Designing a minibinder for a DUF2283 protein

The target is a DUF2283 domain-containing protein from Pseudomonadaceae.

Target sequence: MKLESNSDFEIVRFSDSRYEKLTAEVRYKGEPIAQINQDKKNYELEIFADLKTAVLIVPLEEFLESLKLAKNALL

Starting minibinder: SSSSKYSIIINLESFDDEFVEASRELIERAREEEGEEEEEESSLEPIISEEEFEKLPPRVREVVEEAPPPIARLILLAYLALKELNS

All structures and binding outcomes here are computed predictions, not assay measurements.

The first variant, I9W, is predicted to diminish binding relative to the starting design. On the binder's strand, I9 lies against the target's E44 and E46. Tryptophan keeps only the E46 contact, although the binder's neighboring I10 now meets the target's L45. The broad ring probably fits across these glutamates less well than a compact, branched side chain. The starting design remains the parent, the best design so far and the basis for the next swap.

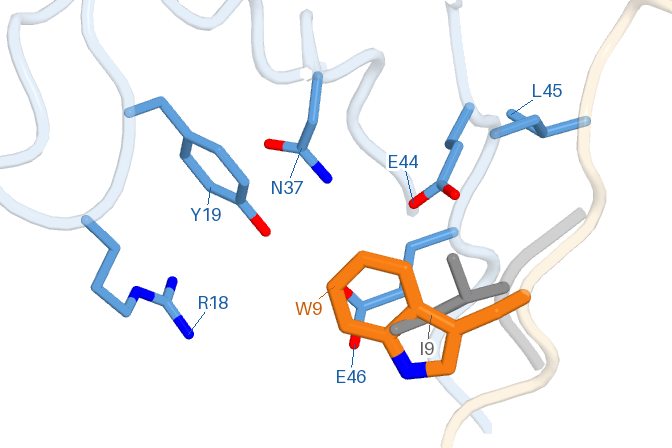
I9W, with the old side chain in gray, the new one in orange, and target residues including E44, L45 and E46 in blue. Each close-up shows one of several predicted models, with close polar atoms joined by dashes; a bond that most other predictions lack is treated as absent in the text.

L12K, in the loop just after the strand, is also predicted to diminish binding. Leucine makes a backbone hydrogen bond with the target's Y43 and nestles against Y43, L45 and K71. Lysine meets only the target's N42, and the binder's I8 and I10 lose their backbone bonds to the target. A charge seems unwelcome in this largely greasy spot beside another lysine, and displacing it may peel the strand away.

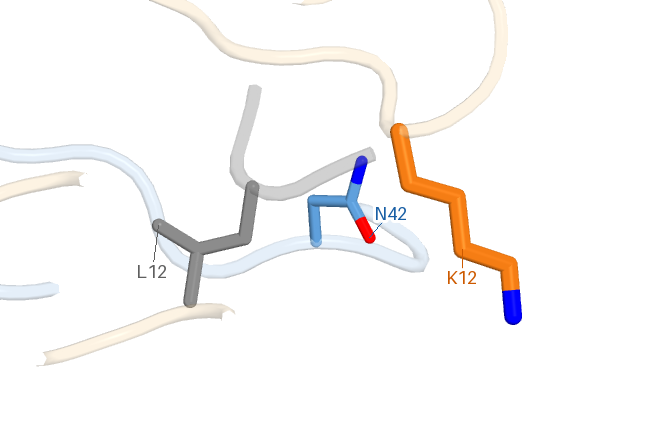
L12K near the target's N42, with the old binder overlaid on the new pose.

Swapping proline for isoleucine with P70I leaves predicted binding about the same. Either residue, sitting in the binder's fourth helix, rests against the target's L51. Both offer a nonpolar surface, which may be all this contact needs. The parent keeps its proline.

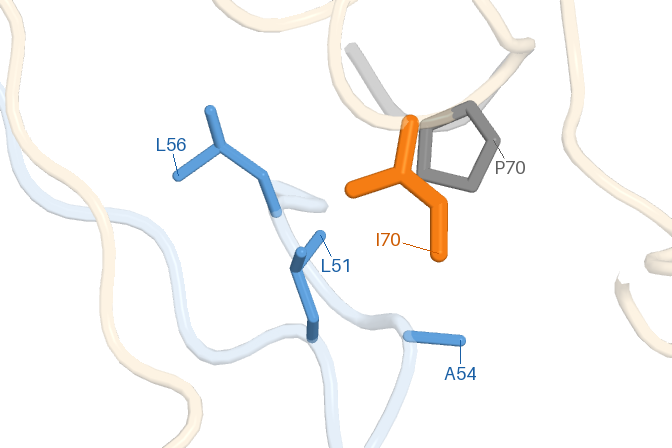
P70I beside the target's L51, A54 and L56.

Further along that helix, L74M is predicted to boost binding. Leucine contacts the target's I47 and A49, whereas methionine gives up I47, keeps A49, and reaches F48 and L56. Its unbranched, flexible side chain is still hydrophobic, and it plausibly follows the surface between the target's strand and loop more closely. This variant becomes the parent.

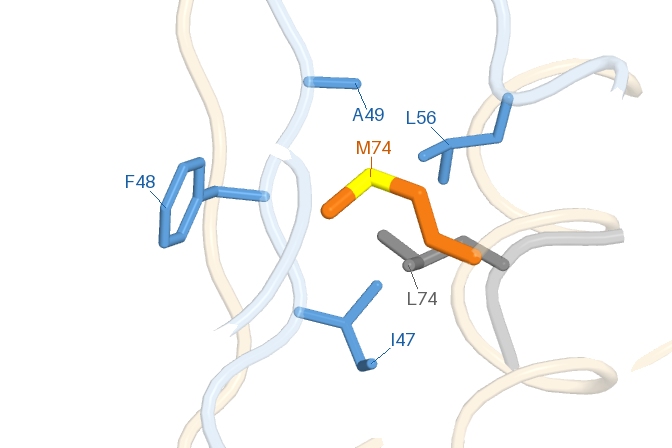
L74M among the target's I47, F48, A49 and L56.

Back on the strand, I10R is predicted to diminish binding sharply. The backbone hydrogen bond from I10 to the target's L45 gives way to a bond between arginine and the target's N42. The binder shifts, and its S4 and Y6 lose their backbone bonds to the target's L51 and A49. Accommodating a long, charged side chain here appears to disturb even the far end of the strand pairing.

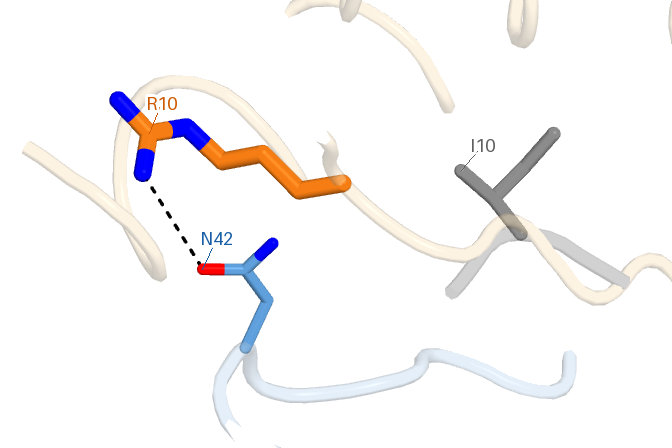
I10R and the target's N42, with the old binder superimposed on the new pose.

A boost in binding is predicted for A81G, in the fourth helix. Alanine only grazes the target's L45, F63, L64 and L67, and glycine stays in light contact with all but F63. Elsewhere, the binder's I8 settles against the target's I47 and its L85 against L45, while its L44 and R73 leave the target's V55. Glycine usually costs a helix some stability, but removing the methyl group may let neighboring surfaces seat better. The parent now carries L74M+A81G.

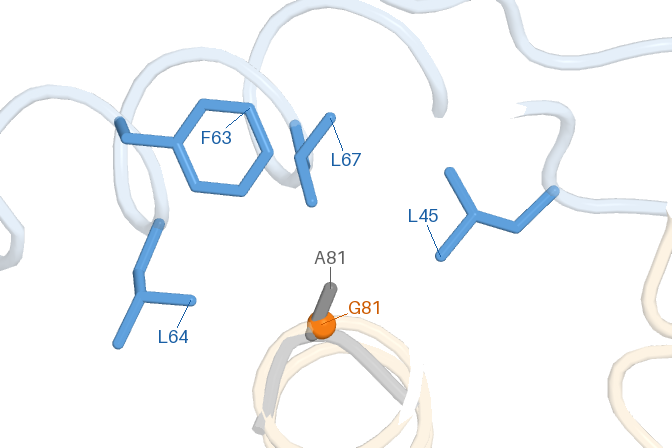
A81G facing the target's L45, F63, L64 and L67.

A78L, a helical turn away, is predicted to diminish binding greatly. Alanine merely brushes the target's L45 and I47, and leucine presses against both. However, the binder's I8 and L85 lose their recently gained contacts with those same residues. The larger side chain probably acts as a wedge, making its own contacts at its neighbors' expense.

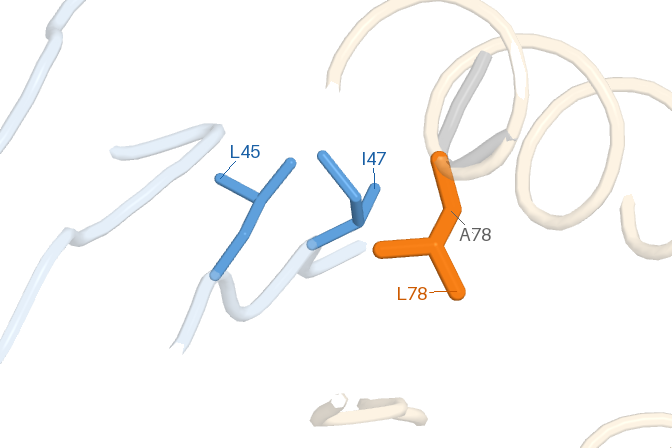
A78L next to the target's L45 and I47.

With S7D, on the strand, predicted binding diminishes steeply. Serine lies against the target's E46 and F48, so aspartate puts a negative charge close to the negative E46. The binder changes position, and its S4 loses its hold on the target's D50, L51 and K52. Repulsion between the acids is the likely trigger.

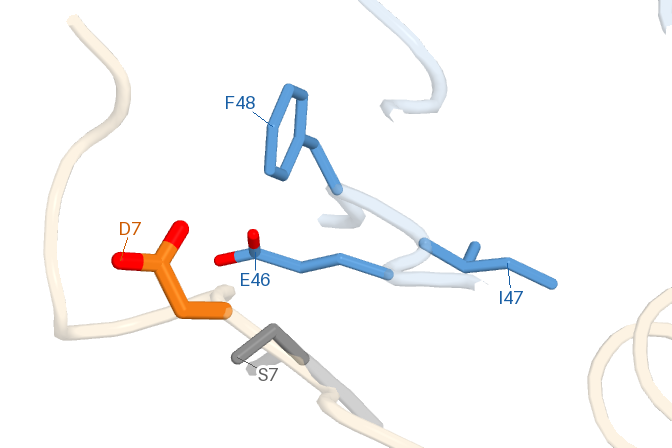
S7D alongside the target's E46, I47 and F48.

E84D, late in the fourth helix, makes little difference to predicted binding. Glutamate leans on the target's L64 and K68 and forms a salt bridge with K68. The shorter aspartate keeps the bridge and the L64 contact but no longer lies along the lysine. The extra reach seems dispensable, and the parent stays as it is.

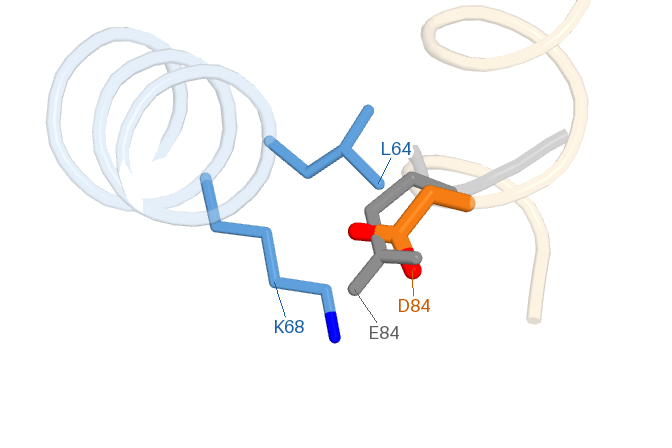
E84D with the target's L64 and K68.

Removing the charge with E84A also leaves predicted binding essentially unchanged. Alanine still touches the target's L64, but the salt bridge to K68 is gone. This suggests the bridge contributes little overall, as often happens when water competes for charged groups. E84 stays in the parent.

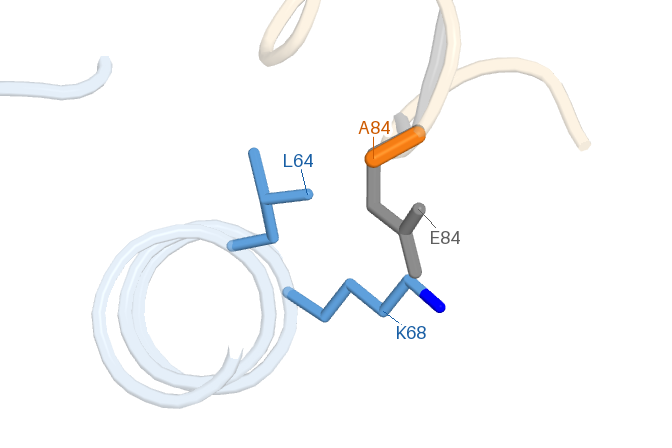
E84A opposite the target's L64 and K68.

The strand swap I10Y is predicted to diminish binding. Tyrosine preserves the backbone bond to the target's L45, but nearby contacts rearrange: the binder's I8 leaves the target's I47, and its M74 trades the target's F48 for I47. Taken with I10R, this suggests that extra bulk fits poorly here, even without a charge.

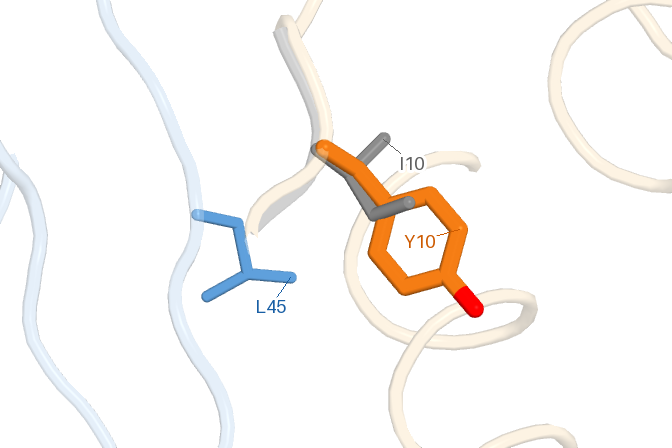
I10Y beside the target's L45.

S4E, in the loop leading into the strand, is expected to diminish binding substantially. Serine hydrogen-bonds to the target's D50, pairs its backbone with L51 and touches K52. Glutamate loses all of this and only skims A49. A longer, acidic side chain is probably a poor neighbor for the target's D50, echoing the pairing of like charges in S7D.

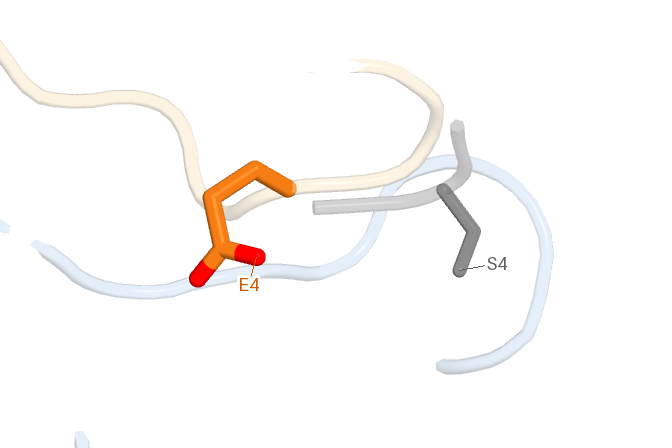
S4E with the old binder laid over the new pose and no target residue near enough to draw.

Predicted binding holds steady with L44I. This binder loop residue has only a glancing contact with the target's I57, and isoleucine makes no consistent contact at all. There seems to be little at stake at this edge of the interface, and the swap is not carried forward.

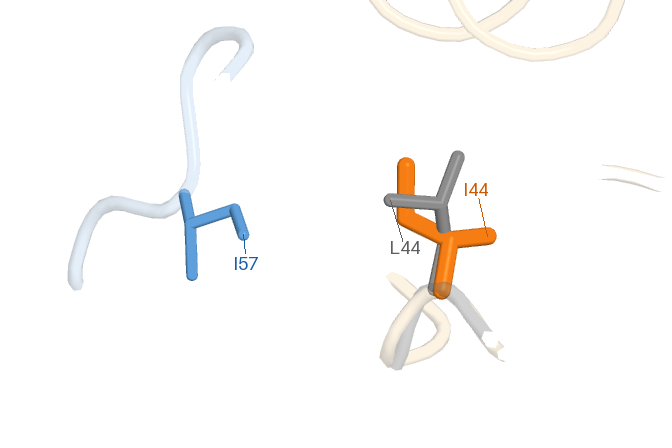
L44I near the target's I57.

L12K returns, now on the L74M+A81G parent, and is predicted to diminish binding severely. Here leucine has its backbone bond to the target's Y43 and lies against Y43, E44 and K71. Lysine again ends up at the target's N42, and the binder's I10 again loses its backbone bond to L45. The helix swaps apparently do nothing to make a charge acceptable here.

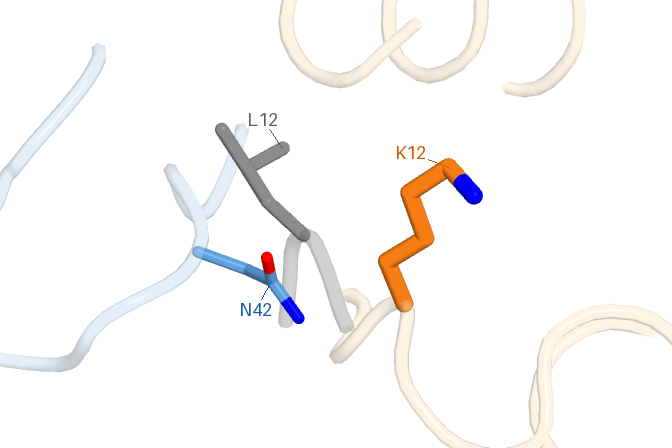
L12K by the target's N42, with the old binder aligned onto the new pose.

At the same position, L12M is predicted to diminish binding. Methionine retains leucine's backbone bond and its contacts with the target's Y43, E44 and K71, and it adds I36. The contacts therefore do not explain the loss. One possibility is that leucine's branched shape suits the site better than a more flexible chain.

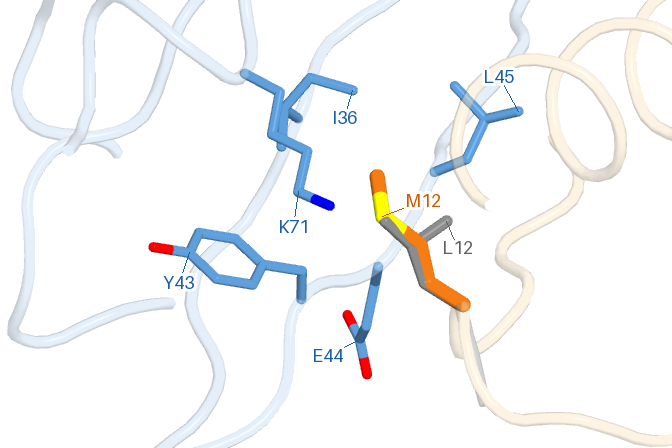
L12M among the target's I36, Y43, E44, L45 and K71.

For I71Y, early in the fourth helix, the prediction is greatly diminished binding. Isoleucine scarcely reaches the target's L51, and tyrosine finds no lasting target contact. Yet the binder's S4 loses its interactions with the target's D50, L51 and K52. The large ring may act indirectly, disturbing how the start of the binder meets this loop.

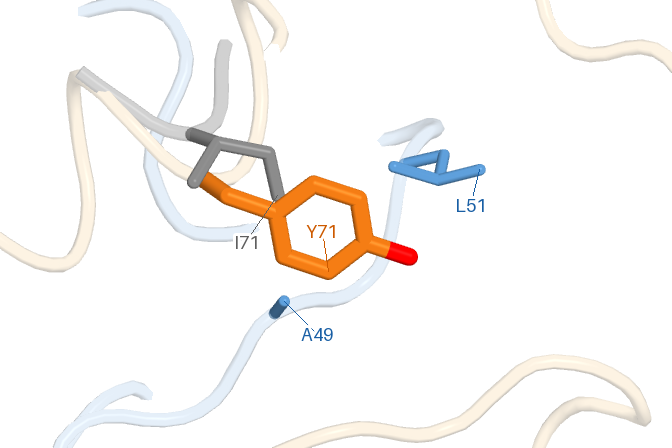
I71Y with the target's A49 and L51.

L77F, in the middle of that helix, is predicted to diminish binding markedly. Leucine sits against the target's L56 and F63, and phenylalanine keeps both while adding V58 and L60. Meanwhile, the binder's M74 loses the target's F48, and its L12 loses E44. As with A78L, a bigger residue may spoil the wider fit despite touching more of the target.

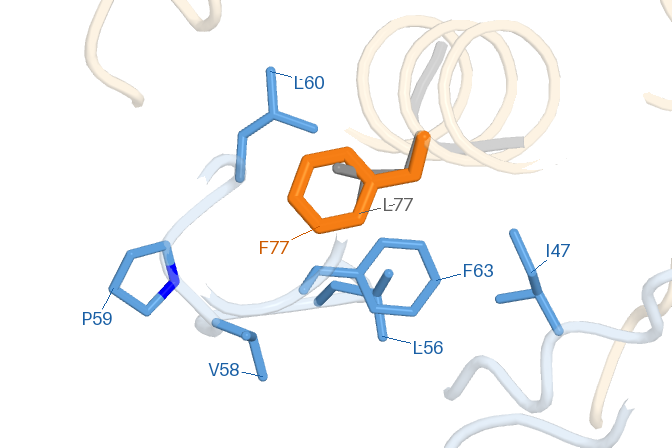
L77F amid target residues including L56, V58, L60 and F63.

In the binder's first helix, E34R is expected to diminish binding strongly. Glutamate hardly meets the target's L51, while arginine rests against it. Farther off, the binder's I8 and L12 lose side-chain contact with the target's I47 and E44, respectively. Reversing the charge might alter how the binder sits, but the contacts offer no clear cause for so large an effect.

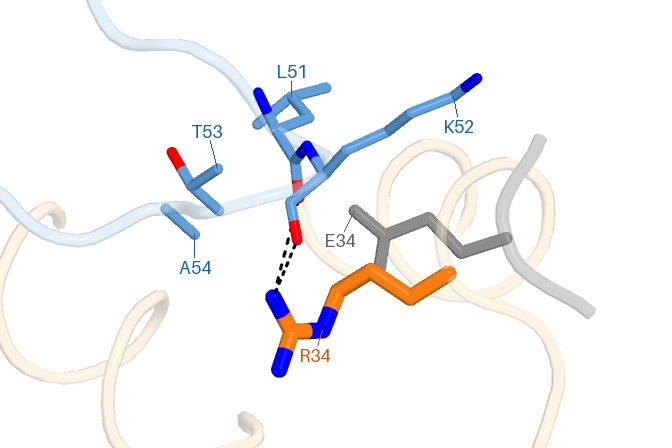
E34R near the target's L51, K52, T53 and A54.

The best design overall is L74M+A81G. Together, these swaps are predicted to boost binding greatly over the starting design, and the interface is modelled with confidence.

Final sequence: SSSSKYSIIINLESFDDEFVEASRELIERAREEEGEEEEEESSLEPIISEEEFEKLPPRVREVVEEAPPPIARMILLAYLGLKELNS

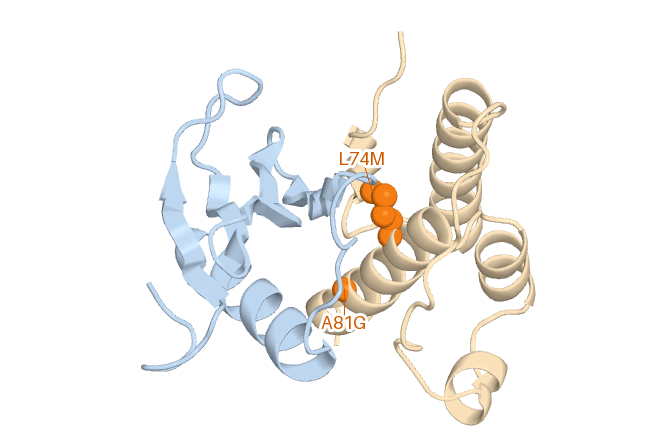
The whole final complex, with the target in pale blue, the binder in pale orange, and the changes L74M+A81G as orange spheres.

The predictions favor a binder that pairs a strand with the target's strand and lays a hydrophobic helix alongside it. Backbone hydrogen bonds from the binder's S4, Y6, I8, I10 and L12 to the target's L51, A49, I47, L45 and Y43 carry the pairing, but side chains appear to decide whether it holds. Small, neutral serines are favored over acids at positions 4 and 7, near the target's D50 and E46. Isoleucine is favored over large aromatics at 9 and 10, and over arginine at 10. Position 12 does better with leucine than with methionine or lysine.

On the helix, the predictions favor carefully sized side chains: flexible methionine at 74 to reach the target's F48, A49 and L56, leucine at 77 against L56 and F63, a small alanine at 78, and glycine at 81. The binder's L80 and L85 extend this nonpolar face in the model, though neither is varied. Positions 44, 70 and 84 tolerate the swaps tried, including loss of the salt bridge to the target's K68.

The changes to avoid, by these predictions, are new charges at binder positions 4, 7, 10 and 12, arginine at 34, and added bulk at 71, 77 and 78. This target appears to reward side chains that let the strand and helix seat together, and a new local contact is worth little if it disturbs that fit.